The binder covers a largely helical surface on a response regulatory domain-containing protein from Aquitalea. The target's C-terminal helix presents a strip of hydrophobic side chains edged by glutamates, and the N-terminal loop and the end of an earlier helix complete the site. The binder is a nanobody, numbered sequentially along its chain rather than by an antibody scheme. All structures and outcomes here come from computational prediction, not measurement.

Target sequence: MNESKILLVEDDAVSAMLMKKRLGATATVLHCATPQEFMQTATDYDPDIILMDIELGADMTGFNLVEWYRQQHGTAQIIFISSYDTAEVLSRIYACGGNDYILKPPRLDVLETKILEALEWRVMDALQSGSK

Starting nanobody: DVQLQESGGGSVQAGGSLTLSCTASGLISSILAMGWYRQAPGKERELIATIVGRSNIIYKDSVQGRFIITRDNTGDNTKSTVTLQMNRLKPEDTAVYYCNTIYGRALINTWGQGTRVTVSS

Here is the predicted structure of the unmutated complex.
Amino acid sequence: MNESKILLVEDDAVSAMLMKKRLGATATVLHCATPQEFMQTATDYDPDIILMDIELGADMTGFNLVEWYRQQHGTAQIIFISSYDTAEVLSRIYACGGNDYILKPPRLDVLETKILEALEWRVMDALQSGSK
Amino acid sequence: DVQLQESGGGSVQAGGSLTLSCTASGLISSILAMGWYRQAPGKERELIATIVGRSNIIYKDSVQGRFIITRDNTGDNTKSTVTLQMNRLKPEDTAVYYCNTIYGRALINTWGQGTRVTVSS
């Protein structure tokens, strides 16, 4: 059983299936295809990392989902998957409560590095709290 | 996998100093935390000092100021080494000290074989 949990929010089923395979058996990955699935699942699943596609169904609804999640006191590290890295998009990523981003199409080696960096934050929090 | 090799330790009088070293090899780029725990006879294993990521350090309160953990940054990409300098040792510091890493997305704990430290009064 893997100790870290990833929640992938991606509306394209083929992209989601490929991402789950690439992330492999060394981490638990749950996939939500819709904002509604995310809102119904995120709190109970209690992920360490959320991979959030900004473009869920042709608009920027990923920002609103992250804002909602933080209002529910969600503490996961959030990595946005984005087609853009303009100053406006980056500002919105961090303002809504995101932690990092990766450009589409995500290179696996870059994604792996960002996941490990996010997990360092989770490990530090756990060790400081004494819960691990 | 990550493999650990420990060195150092031994016996000293109270007030003395010892140095522990731990070198990791293998999947060292995926190491999230590296440091030491200790276990005295009949006690639970306890965190003493660890480095998380590049530079975040956590100490057990009772050793802060006496123990110093450092990472060797000399650029051998095949190995990662941390050193624990233990100063002003007390008999209560007597224990077996275990190097520990947490690595990868599975948060795997790997432990060294243990290094005995004895502090006599």
């Amino acid at each position: 059983m893997n100790e870290s949990k990833i929640l992938l929010v991606e509306d394209d089923a083929v992209s989601a299936m490929l991402m789950k395979k690439r992330l492999g058996a060394t981490a638990t990955v749950l996939h939500c295809a819709t904002p509604q699935e995310f809102m119904q699942t995120a709190t109970d699943y209690d992920p360490d990392i959320i991979l959030m596609d900004i473009e869920l169904g042709a608009d920027m609804t990923g920002f609103n989902l992250v804002e909602w999640y933080r209002q529910q006191h969600g503490t996961a590290q959030i990595i946005f998957i984005s087609s853009y890295d303009t100053a406006e998009v980056l500002s919105r990523i961090y303002a809504c409560g995101g932690n990092d981003y990766i450009l589409k199409p995500p290179r696996l080696d870059v994604l792996e590095t960002k996941i490990l960096e996010a997990l360092e934050w989770r490990v530090m929090d756990a060790l400081q709290s004494g819960s691990k | 996998d990550v493999q650990l090799q420990e060195s150092g330790g031994g016996s000293v009088q109270a007030g003395g100093s010892l140095t522990l070293s731990c070198t990791a090899s293998g999947l060292i780029s995926s190491i999230l935390a590296m440091g030491w725990y200790r276990q005295a006879p009949g006690k639970e294993r306890e965190l003493i000092a660890t480095i998380v990521g590049r530079s975040n350090i956590i100490y057990k309160d009772s050793v802060q100021g006496r123990f110093i953990i450092t990472r060797d940054n000399t650029g051998d990409n095949t190995k990662s080494t941390v050193t624990l300098q233990m100063n002003r040792l007390k008999p209560e510091d007597t224990a077996v000290y275990y190097c520990n890493t947490i690595y990868g997305r599975a948060l795997i704990n790997t432990w060294g074989q243990g290094t005995r430290v004895t502090v006599s009064s």

Initially, binder Leu32 in CDR1, Val52, Asn56 and Ile58 in CDR2, and Ile102 in CDR3 lie along the C-terminal helix. Further along CDR3, Arg105 reaches between the helices and Leu107 meets the N-terminal loop. Each variant is compared with its parent, the best design so far.

## Variant 1: Leu32Ile + Val52Leu + Gly104Val

Binder Leu32 rests on target Leu116, Leu119 and Glu120, Val52 meets Glu120 and Met124, and Gly104 in CDR3 grazes both leucines. The variant ranks far lower. It has no reliable docked position, so crowding against the helix is only a possible explanation.

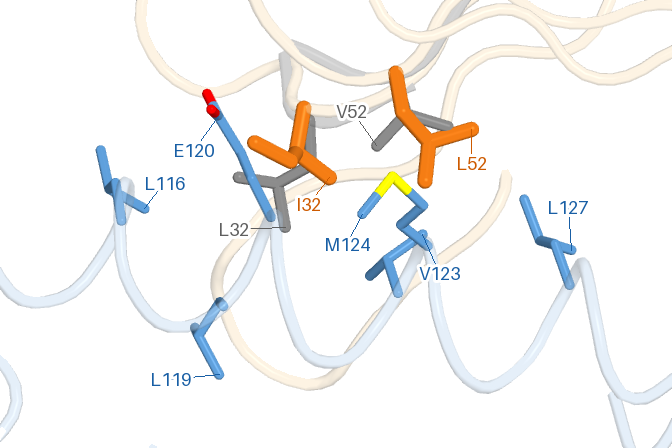
Leu32Ile + Val52Leu superimposed on the parent's pose near target Leu116, Glu120 and Met124, with old side chains gray, new ones orange and target residues blue. Only one of the repeated predictions is pictured each time, with dashes for its possible hydrogen bonds; the discussion ignores those that don't recur across predictions.

## Variant 2: Gly104Val + Leu107Ala

Gly104, beside target Leu116 and Leu119, gains a branched side chain, while Leu107, against target Glu3 and Ser4, is shortened. Predicted affinity falls sharply, and the binder's placement becomes uncertain. Added bulk, lost packing or both could be responsible.

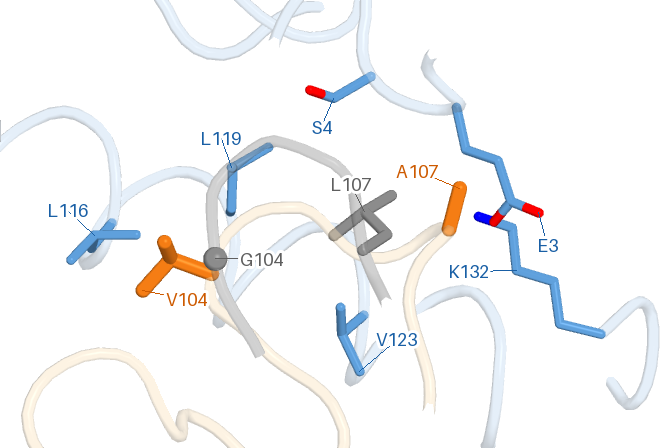
Gly104Val + Leu107Ala overlaid on the parent's pose, with target Glu3, Ser4, Leu116 and Leu119.

## Variant 3: Thr50Ile + Ile102Met

Thr50 in CDR2 just reaches target Leu127, and Ile102 sits against target Val123. Predicted binding is much weaker. No dependable complex emerges to show why, but hydrophobic replacements alone evidently do not ensure a fit to a hydrophobic patch.

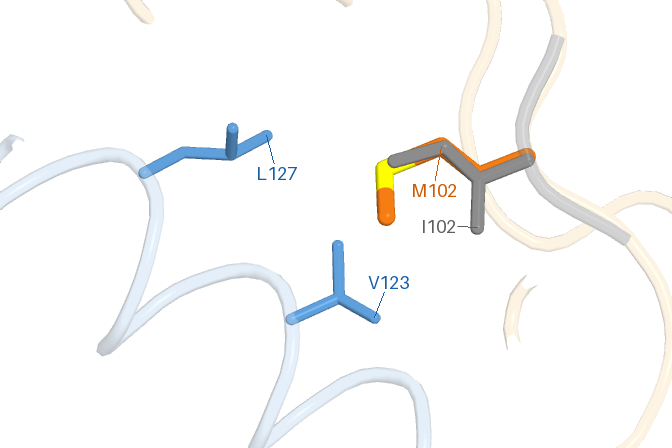
Ile102Met placed on the parent's pose beside target Val123 and Leu127.

## Variant 4: Ser30His + Arg54Asn + Arg105Met

Ser30 in CDR1 brushes target Leu116, while Arg54 in CDR2 has no consistent partner. Arg105 lies against target Leu23, Ala27, Ile115 and Leu119, forms a salt bridge with Glu112, and hydrogen-bonds to Thr26 and the Leu23 backbone.

This variant ranks higher and becomes the parent. His30 packs against target Leu116 and hydrogen-bonds to Glu120. Met105 loses the salt bridge but keeps a backbone hydrogen bond to target Ser4, nestling among Thr26, Glu112, Ile115, Leu116 and Leu119. A flexible, uncharged chain may suit this mostly nonpolar pocket, although the changes cannot be credited separately.

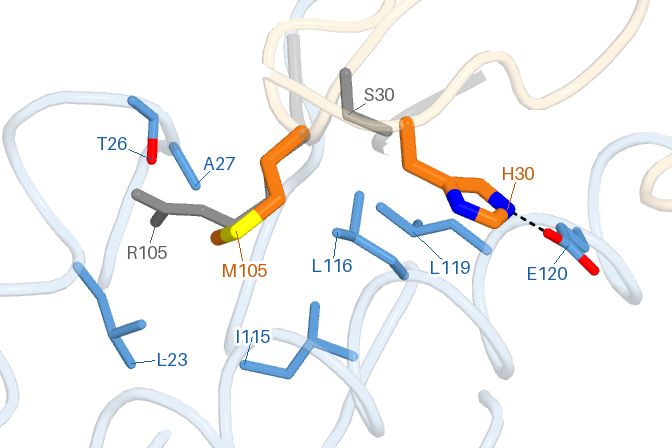
Arg105Met + Ser30His with target Thr26, Ile115, Leu116, Leu119 and Glu120.

## Variant 5: Leu32Tyr + Ile102Tyr + Ala106His

Leu32 contacts target Leu116, Glu120 and Val123, Ile102 also meets Val123, and Ala106 in CDR3 shares a backbone hydrogen bond with target Thr26. The variant ranks much worse and cannot be placed with confidence. The new rings may be too large for this closely fitted region.

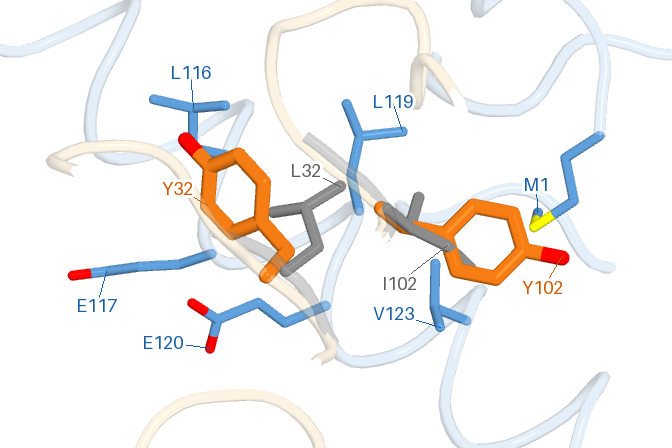
Leu32Tyr + Ile102Tyr overlaid on the parent's pose near target Leu116, Glu120 and Val123.

## Variant 6: Leu107Phe + Asn109Glu

In the parent's CDR3, Leu107 touches target Ser4 and Asn109 makes no lasting contact. Predicted affinity rises, and both changes are carried forward. Phe107 spreads across target Met1 through Ser4 and reaches Leu119 and Val123, while Glu109 lightly touches Lys132. Either broader packing or a weak charge attraction could contribute.

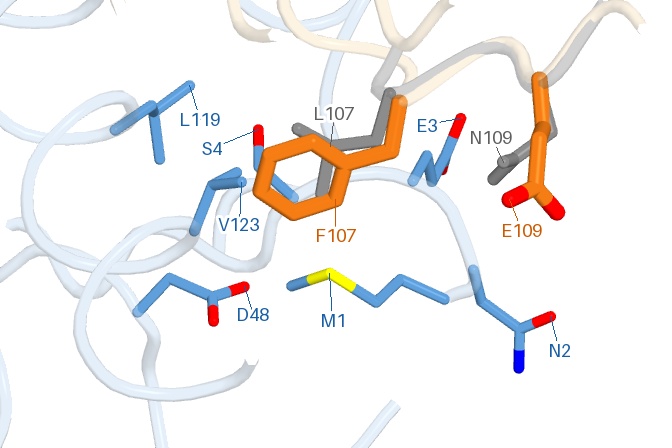
Leu107Phe + Asn109Glu with target Met1 through Ser4, Leu119 and Val123.

## Variant 7: Val52Ile + Phe107Leu

Val52 lies on target Glu120 and Met124, and Phe107 spans the N-terminal loop and the helix. The ranking is essentially unchanged, so the parent stays. Ile52 keeps valine's partners, while Leu107 retreats to target Glu3 and Ser4. Unless isoleucine compensates, the ring matters less than its contacts suggest.

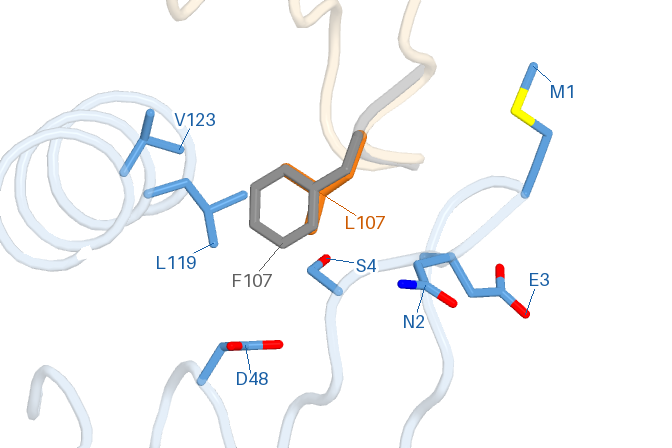
Phe107Leu beside target Met1 through Ser4, Leu119 and Val123.

## Variant 8: Ile58Asp + Phe107Tyr

Ile58 covers target Met124, Leu127 and Gln128, while Phe107 lies between the N-terminal loop and the helix. Predicted binding holds about level, and neither change is kept. Tyr107 adds a hydrogen bond to target Asp48. Asp58 only skims Gln128, but binder Thr50 now rests on Leu127, so gains and losses may cancel.

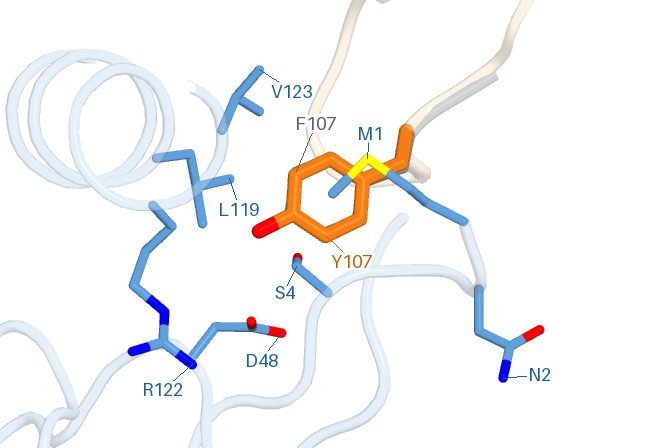
Phe107Tyr with target Ser4, Asp48, Leu119 and Val123.

## Variant 9: Met105Leu + Phe107Asp

Met105 occupies the pocket lined by target Thr26, Glu112, Ile115 and Leu119, and Phe107 covers the N-terminal loop, Leu119 and Val123. Predicted affinity falls steeply, with no trustworthy binding geometry. Aspartate would remove nonpolar surface and put negative charge near target Glu3 and Asp48, a plausible though unisolated cause.

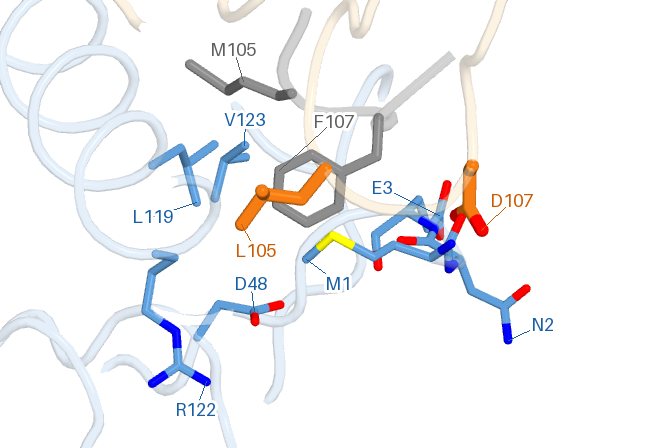
Met105Leu + Phe107Asp superimposed on the parent's pose near target Glu3, Asp48 and Leu119.

## Variant 10: Met105Leu + Phe107Arg + Glu109Asp

Met105 in the pocket and Phe107 on the loop change again, along with Glu109, which grazes target Lys132. The variant ranks lower. Arg107 forms a salt bridge with target Asp48 but approaches Arg122 and loses most of the ring's packing. Leu105 gives up target Glu112 and Leu119, and Asp109 has no stable partner. Repulsion and lost packing may outweigh the new ion pair.

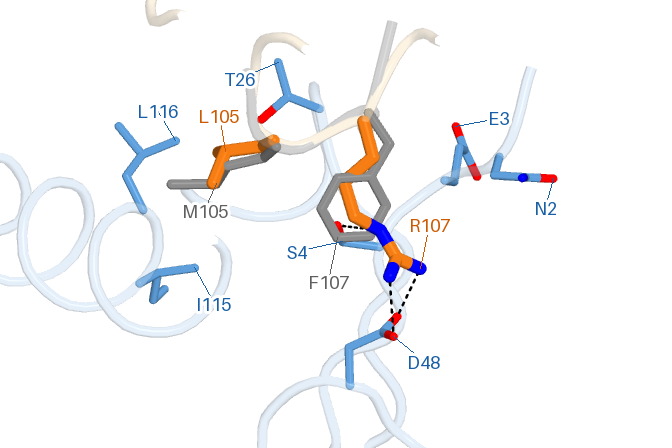
Met105Leu + Phe107Arg with target Ser4, Thr26, Asp48 and Ile115.

## Variant 11: Leu32Phe + Gly53Ile + Ala106Met

Leu32 sits on target Leu116, Leu119, Glu120 and Val123, Gly53 in CDR2 brushes Glu120, and Ala106 pairs with the Thr26 backbone. Predicted binding is far weaker. Phe32 keeps leucine's partners and Ile53 presses on Glu120, but Met106 trades the backbone bond for contact with target Glu3 and Thr26. Binder Val52 loses Glu120 and Met105 loses Leu119, suggesting that the added bulk displaces neighbors.

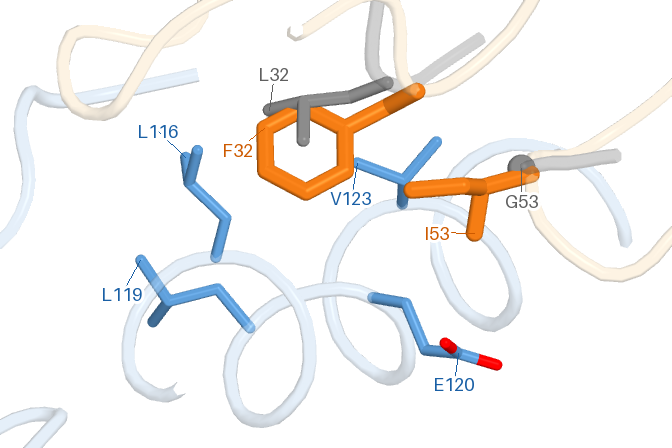
Leu32Phe + Gly53Ile against target Leu116, Leu119, Glu120 and Val123.

## Variant 12: His30Arg + Met105Tyr + Phe107Leu

His30 leans on target Leu116, while Met105 in the pocket and Phe107 on the loop both reach Leu119. This combination ranks far worse. Arg30 gains a salt bridge with target Glu112, but Tyr105 loses Leu119, Leu107 covers less of the loop, and binder Leu32 separates from Leu119 and Val123. The rigid tyrosine may lift the binder off the helix, though arginine could also shift it.

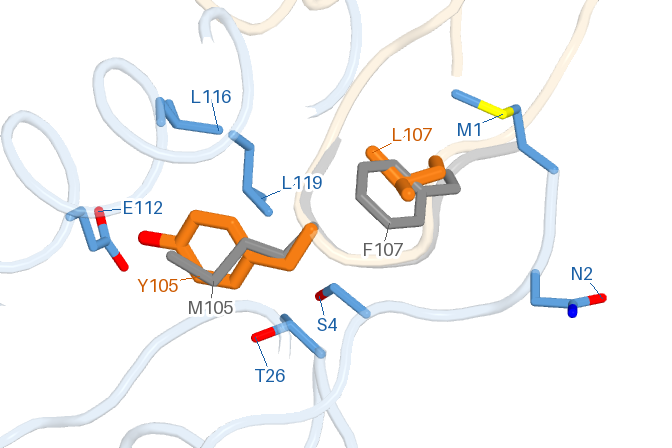
Met105Tyr + Phe107Leu with target Ser4, Thr26, Glu112 and Leu119.

## Variant 13: Ser55Gly + Phe107Leu

Ser55 in CDR2 has no regular target partner, whereas Phe107 touches target Met1 through Ser4, Leu119 and Val123. Predicted binding is stronger, making this the new parent. Leu107 retains only the loop contacts. Gly55 does not engage the target either, but neighboring Asn54 now meets target Glu120 and Trp121 and hydrogen-bonds to Glu120 through its backbone. Since Phe107Leu brings no gain in variant 7, a reasonable inference is that glycine's backbone freedom lets CDR2 settle onto the helix.

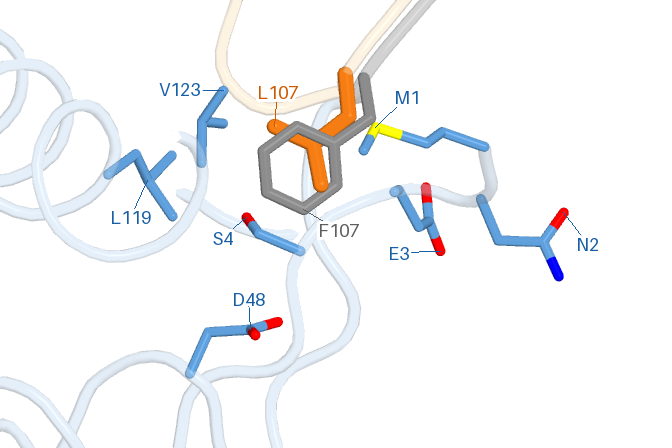
Phe107Leu near target Met1, Asn2, Glu3 and Ser4.

## Variant 14: Asn54Met + Gly104Phe + Met105Phe

Asn54 engages target Glu120 and Trp121, Gly104 skims Leu116 and Leu119, and Met105 fills the adjoining pocket. The variant ranks much lower and has no well-defined pose. As in variants 1 and 2, a side chain at binder position 104 may lack room, but other changes accompany it each time.

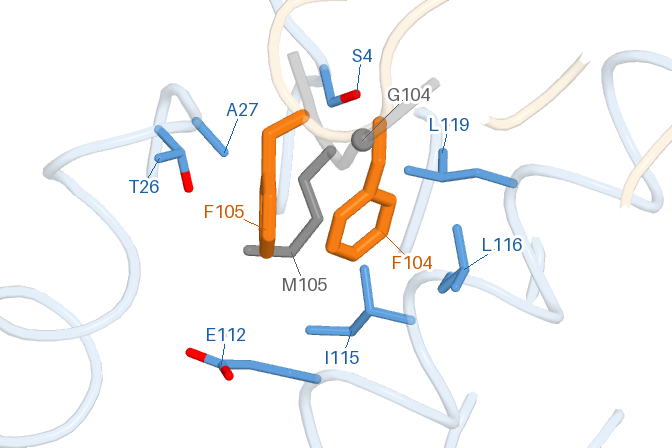
Met105Phe + Gly104Phe with target Thr26, Ile115, Leu116 and Leu119.

## Variant 15: Leu32Tyr + Thr50Ser + Gly53Asn

Leu32 rests on target Leu116, Leu119, Glu120 and Val123, while Thr50 grazes Leu127 and Gly53 grazes Glu120. Predicted affinity drops markedly. Tyr32 and Ser50 keep those contacts, and Asn53 and His30 gain hydrogen bonds to Glu120. However, binder Asn54 loses Trp121, Ile58 loses Met124, and Met105 loses its backbone-to-backbone bond with Ser4. Larger residues at 32 and 53 may again disturb the wider fit.

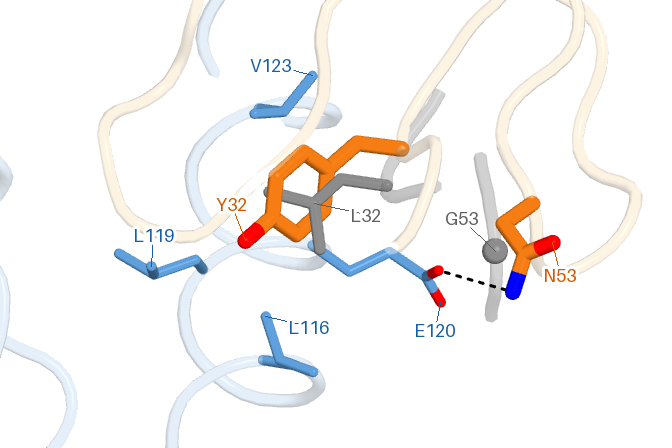
Leu32Tyr + Gly53Asn against target Leu116, Leu119, Glu120 and Val123.

## Variant 16: Asn56Thr + Met105Leu + Ala106Ser

Asn56 touches target Met124, Met105 fills the pocket while pairing with the Ser4 backbone, and Ala106 pairs with that of Thr26. The variant ranks about the same, and the parent is retained. Thr56 still meets Met124, Leu105 stays in the pocket without reaching Leu119, and Ser106 adds a hydrogen bond to Thr26. Both backbone pairings survive, which may explain the tolerance. This also points toward the charged residues at 107 as the likelier problem in variants 9 and 10.

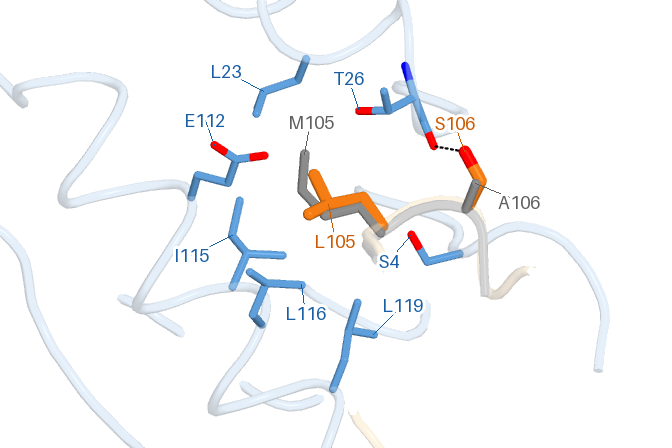
Met105Leu + Ala106Ser with target Ser4, Thr26, Ile115 and Leu116.

## Variant 17: Asn54Arg + Ile58Leu + Tyr59Asp

In CDR2, Asn54 contacts target Glu120 and Trp121, Ile58 covers Met124, Leu127 and Gln128, and Tyr59 has no persistent contact. Predicted binding is weaker. Arg54 scarcely reaches Glu120 despite their opposite charges, Leu58 loses Met124, and Asp59 finds no partner. Binder Leu32 also loses Leu119, consistent with a looser fit along the helix.

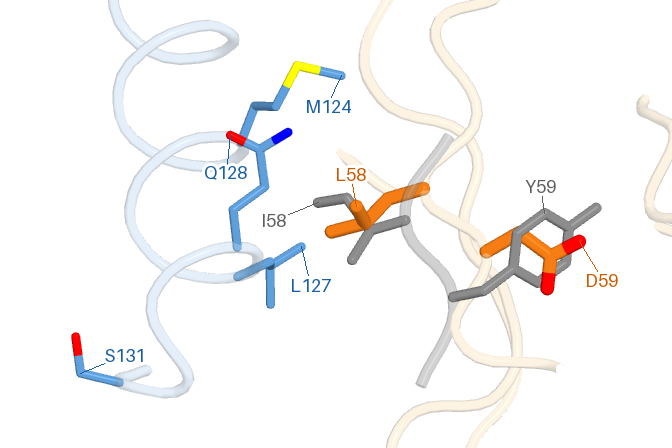
Ile58Leu + Tyr59Asp near target Met124, Leu127, Gln128 and Ser131.

## The resulting design

The best design is variant 13, which ranks far higher than the start and has a confidently predicted interface. It carries Ser30His + Arg54Asn + Ser55Gly + Arg105Met + Asn109Glu, with position 107 back to leucine.

Final nanobody: DVQLQESGGGSVQAGGSLTLSCTASGLISHILAMGWYRQAPGKERELIATIVGNGNIIYKDSVQGRFIITRDNTGDNTKSTVTLQMNRLKPEDTAVYYCNTIYGMALIETWGQGTRVTVSS

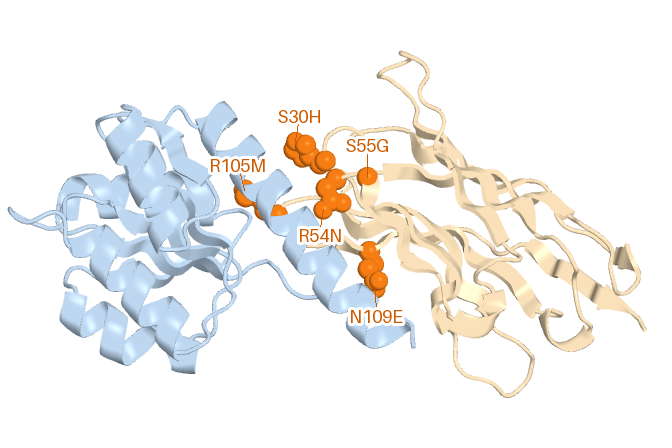
The final complex, with the target pale blue, the binder pale orange and side chains that differ from the start as orange spheres.

The predictions favor moderately sized aliphatic side chains along the target's helix, supplied by binder Leu32, Val52, Ile102 and, less strictly, Ile58. In CDR3, they favor methionine or leucine at 105 in the pocket and a small residue at 106, preserving backbone hydrogen bonds to target Ser4 and Thr26. Position 107 accepts leucine, phenylalanine or tyrosine against the N-terminal loop. At the edges, the favored combination has His30 on target Leu116, Asn54 beside a flexible Gly55 near target Glu120 and Trp121, and Glu109 near target Lys132.

The predictions disfavor designs that replace binder Gly53 or Gly104, put aromatic rings at 32 or 105, exchange Ile102 for longer residues, or place bulk at 106 or charge at 107. Because these changes come in combinations, each individual warning is an inference. Overall, the modelled surface favors a close fit with intact backbone pairing over extra salt bridges or hydrogen bonds gained at the expense of that fit.